User: The target is the EH domain of End3, an actin cytoskeleton-regulatory protein from Vanderwaltozyma polyspora.

Target sequence: DKKSYENILSGIQTATDGSYSYSSTTLVLKSKFFNIGTSDFEKTWKLVNPKNFASIDKDPTLYFIHILRQRNDLGCNIPSELPKALLDSFSKE

Starting 69-residue minibinder: SNMRKAKIFIEGLDLFAKEQGYDPNIVKIAKDLAKKPKHQDKIKRFIGGDYKHLNDDLQEIFDDAKRLA

The two are predicted to dock like this:
């Protein structure tokens, strides 16, 4: 649910430009998601951030949370790739 | 549990340091400092679910660690 993901984001400190870092986002998610390993966080961050920026905008962060929640709650696999249309919708992708 | 969340916070110092490119010696000092009274409020905020200052809290610990390195 997009609304619940936005609630999670509203509690996370952003950089000055409003972007979300891997460390801050992952620490918050680790406190909420008990069934996610470190490799899953790293893999998923790379999926939504293929250019490996230090921080990313709200939309790719929402998708990062969504993928990890599906894995945590339902055991869904992390995709090997994201659709190009989705990646193109992210800023600077 | 509070112990689990405290452990996550300490692991977060590693993640933050990797992002910032901090030297392993600085990371070791930061982990020791995080357990001192001066910085205990930061772990307590994290355990209590207050994440609005998380980046600043991590940065403050590392600023102290850099001064001691």
């Amino acid at each position: 649910d997009k609304k619940s993901y936005e609630n999670i984001l509203s509690g996370i400190q952003t950089a000055t430009d409003g972007s979300y870092s891997y460390s801050s986002t992952t620490l918050v998610l680790k406190s909420k998601f008990f069934n996610i390993g470190t490799s899953d966080f790293e893999k998923t961050w790379k999926l939504v951030n293929p250019k490996n920026f230090a921080s990313i905008d709200k939309d790719p962060t929402l998708y990062f949370i969504h993928i990890l929640r599906q894995r945590n709650d339902l055991g869904c696999n992390i995709p090997s790739e994201l659709p190009k249309a989705l990646l193109d919708s992210f800023s600077k992708e | 549990s509070n112990m689990r969340k405290a452990k996550i916070f300490i692991e977060g110092l590693d993640l933050f340091a990797k992002e910032q490119g901090y030297d392993p010696n600085i990371v070791k000092i930061a982990k020791d400092l995080a357990k001192k009274p001066k910085h205990q409020d930061k772990i307590k905020r994290f355990i209590g679910g207050d994440y609005k200052h998380l980046n600043d809290d991590l940065q403050e610990i590392f600023d102290d660690a850099k001064r001691l390195a």

Where is the site?

Model: It centers on the target's helix from Tyr22 to Ser31 and the stretch from Ser10 to Gln13. The binder approaches mainly with helix 1, helix 4 and the loop before helix 4. All structures and outcomes here are computed, not measured.

User: Binder Asn55 and Asp56, in helix 4, both contact target Gln13. With Asn55Asp + Asp56Thr, is the complex more or less stable?

Model: Slightly less stable, by prediction, so the start remains the working design. Both residues still hold target Gln13. Binder Leu15 loses its packing, but the local contacts offer no explanation.

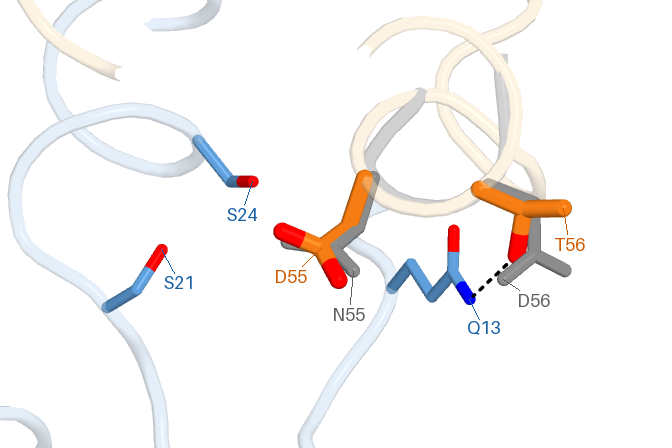
Asn55Asp + Asp56Thr, with old side chains gray, new ones orange, and target Gln13, Ser21 and Ser24 blue. Here and below, any dashes link polar atoms that lie close in one sampled model; the discussion ignores those that don't recur across predictions.

User: Binder Leu15, in helix 1, rests on target Ser23 and Thr26. Does Leu15Ile + Asn55Asp weaken binding?

Model: No, it strengthens predicted binding and becomes the working design. Ile15 meets target Tyr22 and Ser23, Asp55 hydrogen-bonds to target Ser21 and Ser24, and binder Lys18 gains a salt bridge to target Glu42. This candidate alone cannot separate the mutations.

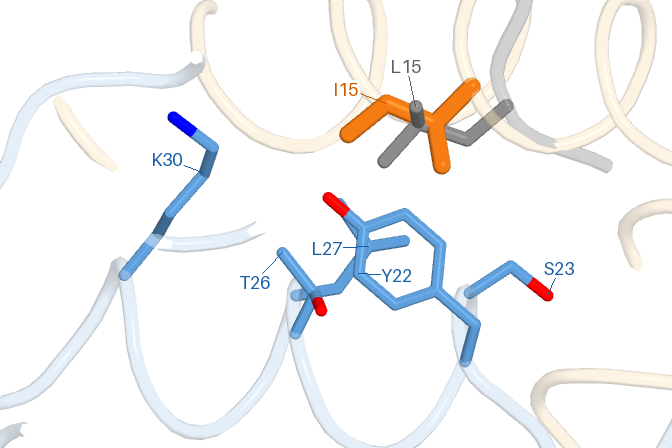
Leu15Ile beside target Tyr22, Ser23, Thr26, Leu27 and Lys30.

User: Next to Ile15, binder Phe16 grazes target Ser23. Binder Lys52 contacts target Ser10 and Gly11, and Leu54 contacts target Gln13, Ser24 and Leu27. Is Ile15Asp + Phe16Asn + Lys52Asn + Leu54Ala worth keeping?

Model: No, predicted binding declines sharply. Asp15 pairs with target Lys30, but Asn52 and Ala54 nearly lose touch with the target. Alanine is probably too small to cover target Leu27, though any of the four may contribute.

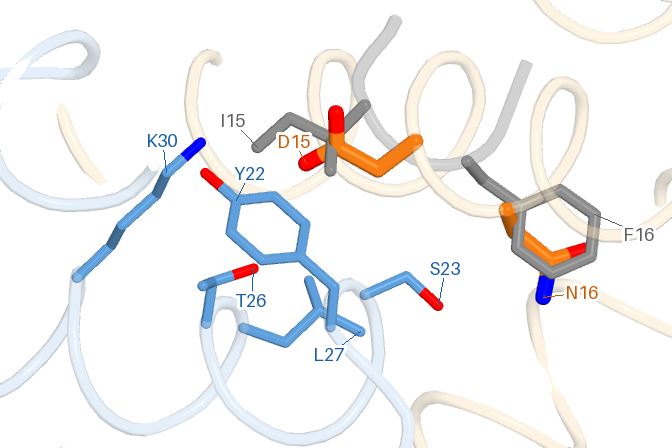
Ile15Asp + Phe16Asn beside target Tyr22, Ser23, Thr26, Leu27 and Lys30.

User: Binder Met3 and Gly49 make no lasting contact, while Asp56 hydrogen-bonds to target Gln13. Is binding preserved with Met3Ala + Phe16Tyr + Gly49Asp + Asp56Lys?

Model: No, modelled binding is greatly reduced. Tyr16 settles against target Ser23, but Lys56 releases target Gln13. Losing those hydrogen bonds is one plausible cause.

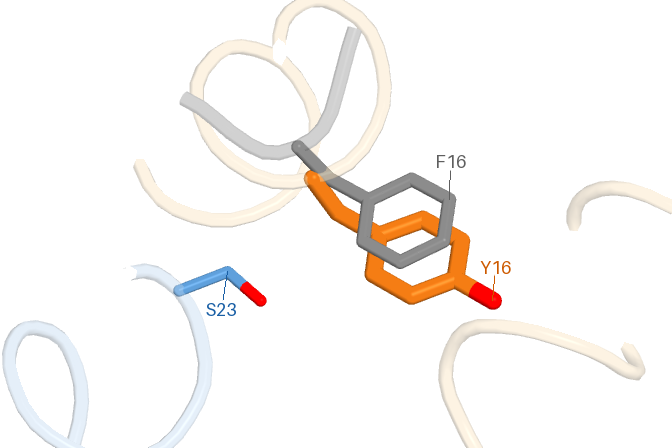
Phe16Tyr beside target Ser23.

User: In binder helix 1, Arg4 touches target Lys30 and Phe34, Ile8 touches target Leu27 and Lys30, and Glu11 pairs with that lysine. Does Arg4Leu + Ile8Gln + Glu11Tyr + Lys52Trp sacrifice binding strength?

Model: Yes, predicted strength falls steeply, and no reliable binding arrangement emerges. Replacing four contacting side chains together probably removes too much support.

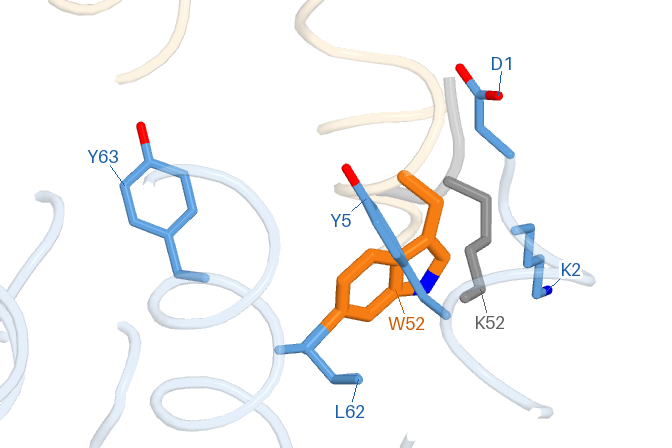
Lys52Trp, with the old binder overlaid on the new pose, near target Asp1, Lys2, Tyr5, Leu62 and Tyr63.

User: Would Ile8Met alone, changing the residue over target Leu27 and Lys30, bind weaker or stronger?

Model: Much weaker, by prediction. Met8 touches target Lys30 and Ser31 but leaves Leu27. Compact, branched isoleucine seems to fit this hydrophobic spot better than flexible methionine.

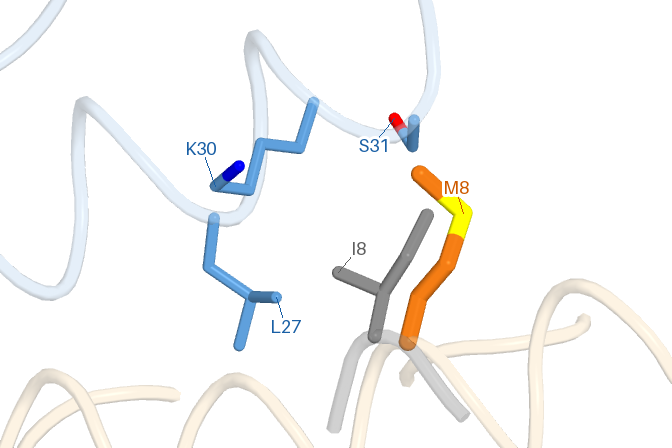
Ile8Met beside target Leu27, Lys30 and Ser31.

User: Binder Arg4 hydrogen-bonds to target Lys30's backbone, and Phe16 skims target Ser23. Is the complex more or less stable with Arg4Met + Phe16Asn?

Model: Less stable, as modelled. Met4 still lies against target Phe34 but cannot donate that hydrogen bond. Asn16 gains one to target Ser23, apparently without compensating.

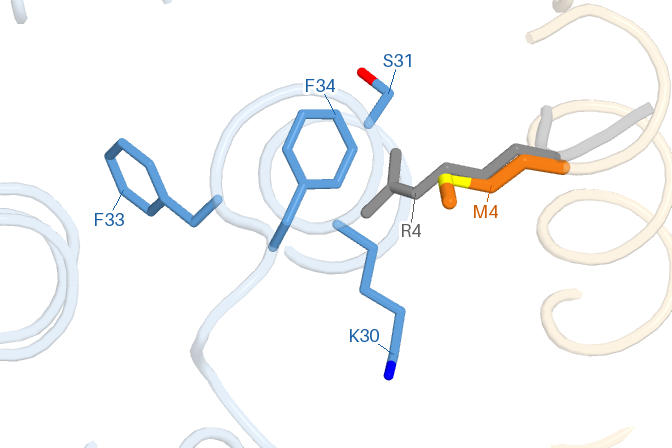
Arg4Met beside target Lys30, Ser31, Phe33 and Phe34.

User: Binder Ile8 and Leu54 both cover target Leu27, and Lys52 bonds to target Ser10's backbone. Does Ile8Asp + Phe16Thr + Lys52Gln + Leu54Gln weaken binding?

Model: Yes, predicted binding is far weaker, and the binder's placement becomes uncertain. Polar replacements probably make poor partners for that leucine, although no single mutation is isolated.

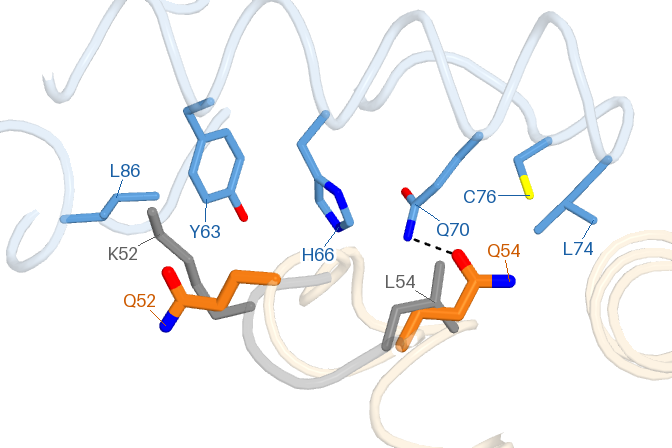
Leu54Gln + Lys52Gln, with the old binder overlaid on the new pose, near target Tyr63, His66, Gln70, Leu74, Cys76 and Leu86.

User: Binder Asp55 bonds to target Gln13, Ser21 and Ser24. Is the reversal Asp55Asn worth keeping?

Model: Yes, predicted binding improves slightly, making this the working design. Asn55 gives up the serines and leans on target Gln13, which does not obviously explain the gain. Only Leu15Ile now differs from the start, so it accounts for the progress so far.

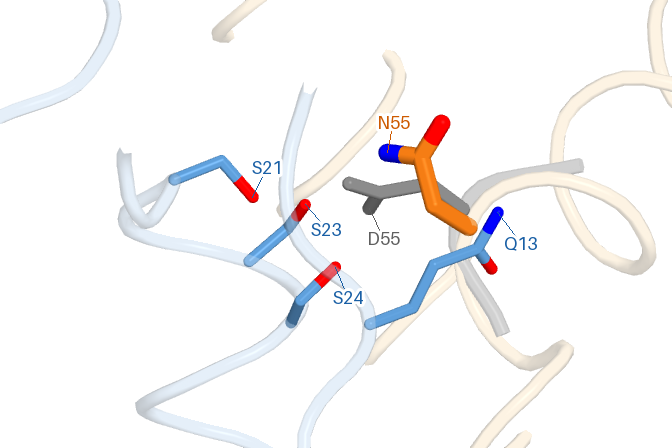
Asp55Asn beside target Gln13, Ser21, Ser23 and Ser24.

User: Tyr51, in the binder's loop, covers target Val28 and hydrogen-bonds to target Ser31. Is binding preserved with Tyr51Arg?

Model: No, computed binding drops greatly. Arg51 keeps both contacts, while binder Glu19 loses packing against target Tyr22 and Ser23. An aromatic ring may suit valine better than a flexible, charged chain does.

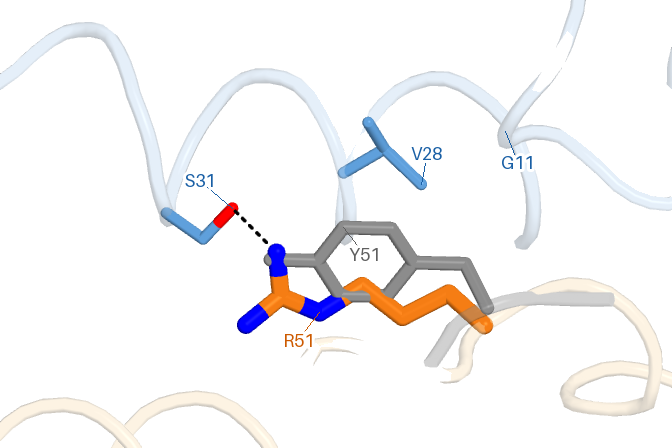
Tyr51Arg beside target Gly11, Val28 and Ser31.

User: Binder Glu11 forms a salt bridge with target Lys30, and Asn55 lies against target Gln13. Does Glu11Asn + Asn55Tyr sacrifice strength?

Model: No, predicted strength is about the same, and the working design stays. The bridge disappears, while Tyr55 adds contact with target Ser21 and binder Leu58 reaches target Leu27. The bridge may be dispensable, or the new packing may offset its loss.

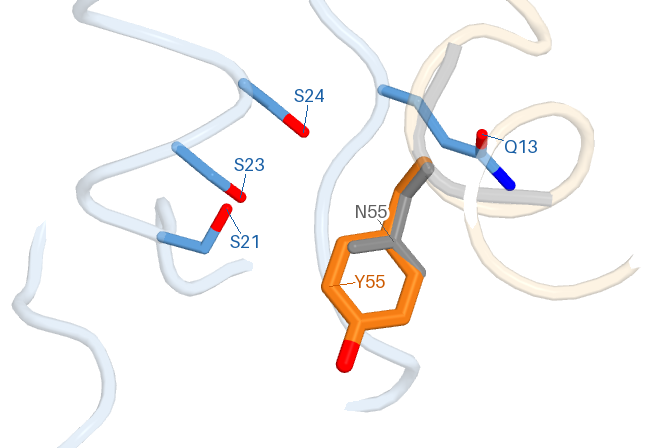
Asn55Tyr beside target Gln13, Ser21, Ser23 and Ser24.

User: Binder residues 54 to 56 hold target Gln13 through their backbone, Leu54 touches target Leu27, and Met3 has no steady partner. Would Met3Ala + Leu54Ile + Asn55Asp + Asp56Thr bind weaker or stronger?

Model: Stronger, by prediction, and it becomes the working design. Ile54 touches target Ser24 and Leu27, Asp55 hydrogen-bonds to target Ser21, Ser23 and Ser24, and Thr56 keeps target Gln13. Since Asn55Asp + Asp56Thr is slightly unfavorable in the starting design, context seems to matter. Perhaps Ile54 positions the carboxylate among the serine hydroxyls.

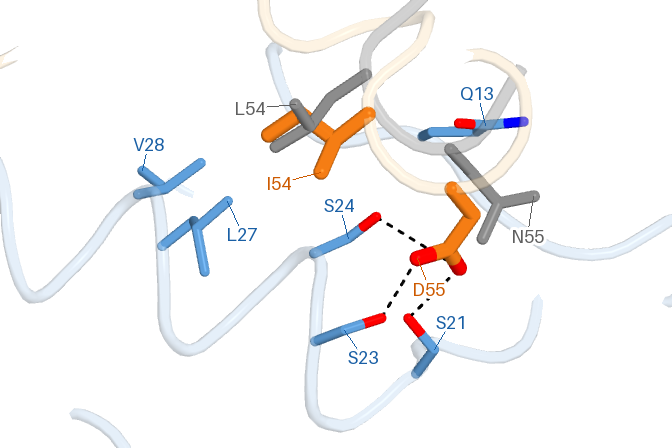
Asn55Asp + Leu54Ile beside target Gln13, Ser21, Ser23, Ser24, Leu27 and Val28.

User: Alongside those contacts, binder Tyr51 meets target Gln13, Val28 and Ser31, and Leu58 brushes target Ser23 and Leu27. Is the complex more or less stable with Tyr51Ser + Asp55Tyr + Thr56Asn + Leu58Ile?

Model: Far less stable, as modelled. Ser51 bonds to target Gly11's backbone instead, and Tyr55 lies along target Gln13, Thr14 and Ala15. Losing both the valine packing and the serine network is a likely cause.

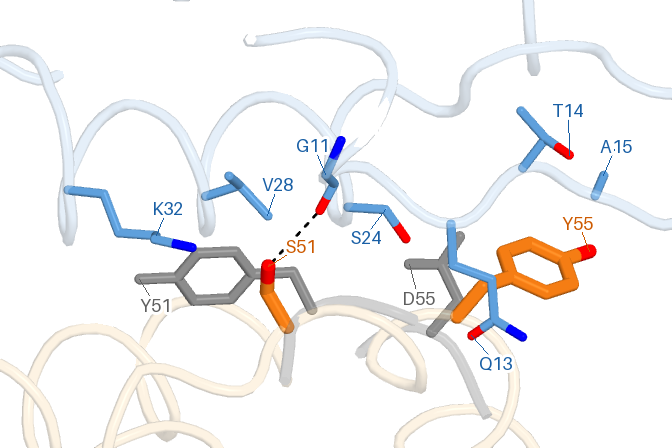
Asp55Tyr + Tyr51Ser beside target Gly11, Gln13, Thr14, Ala15, Ser24, Val28 and Lys32.

User: Binder Ile54 and Asp55 together engage target Gln13, Leu27 and the three serines. Does Ile54Leu + Asp55Asn weaken binding?

Model: Yes, predicted binding weakens. Target Gln13 and Leu27 stay in contact, but both positions lose their serine partners. Asparagine is slightly preferred beside Leu54, so Ile54 and Asp55 may work together, or Ile54 may supply the benefit itself.

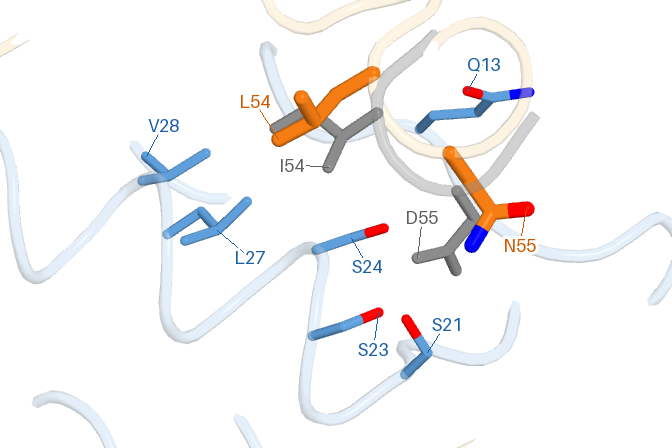
Asp55Asn + Ile54Leu beside target Gln13, Ser21, Ser23, Ser24, Leu27 and Val28.

User: Binder Ile8 sits against target Leu27, Lys30 and Ser31, and Asp55 holds the serine cluster. Is Ile8Glu + Asp55His worth keeping?

Model: No, expected binding declines sharply. Glu8 forms a salt bridge with target Lys30 but leaves Leu27 and Ser31, and His55 contacts only target Gln13. One charge pair apparently cannot replace the lost packing and hydrogen bonds.

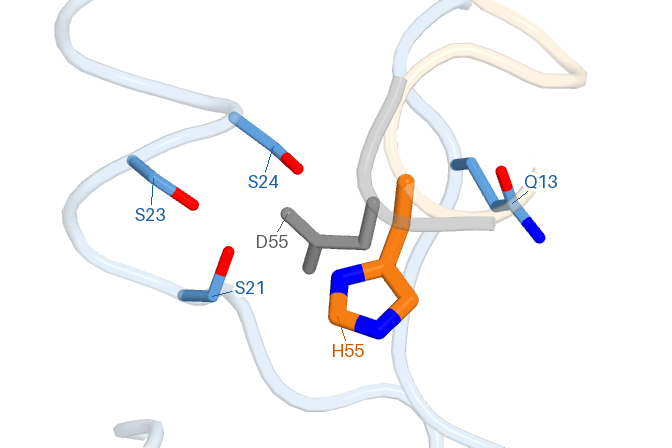
Asp55His beside target Gln13, Ser21, Ser23 and Ser24.

User: Which design is best overall, and what does this target want?

Model: The best carries Met3Ala + Leu15Ile + Leu54Ile + Asn55Asp + Asp56Thr. It is predicted to bind far better than the start, with a confidently modelled interface.

Final sequence: SNARKAKIFIEGLDIFAKEQGYDPNIVKIAKDLAKKPKHQDKIKRFIGGDYKHIDTDLQEIFDDAKRLA

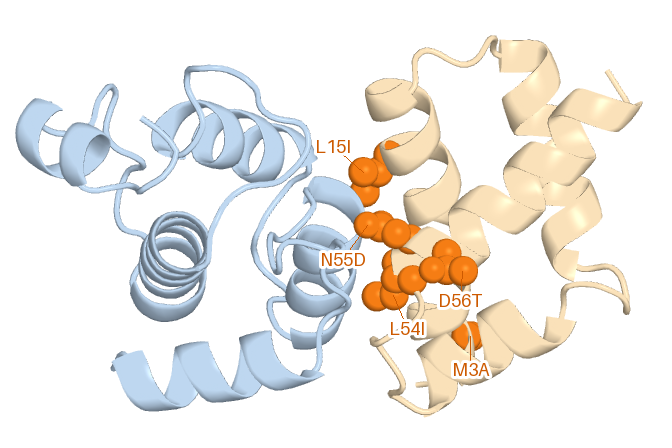
The final complex, with the target pale blue, the binder pale orange and side chains that differ from the start as orange spheres.

The predictions favor hydrophobic cover for target Leu27 from binder Ile8, Phe46 and Ile54, with Ile15 against target Tyr22 and aromatic Tyr51 over target Val28. Around that core they favor hydrogen bonds, from binder Arg4 and Lys52 to the target's backbone and from the start of helix 4 to target Gln13. Binder position 56 suits a short polar residue, and Asp55 suits the target's serines when Ile54 is beside it.

They disfavor methionine at binder position 8 and arginine at 51. With less certainty, because the mutations come in groups, they also argue against polar residues at 8, small or polar ones at 54, lysine at 56, and trading packing for a salt bridge to target Lys30.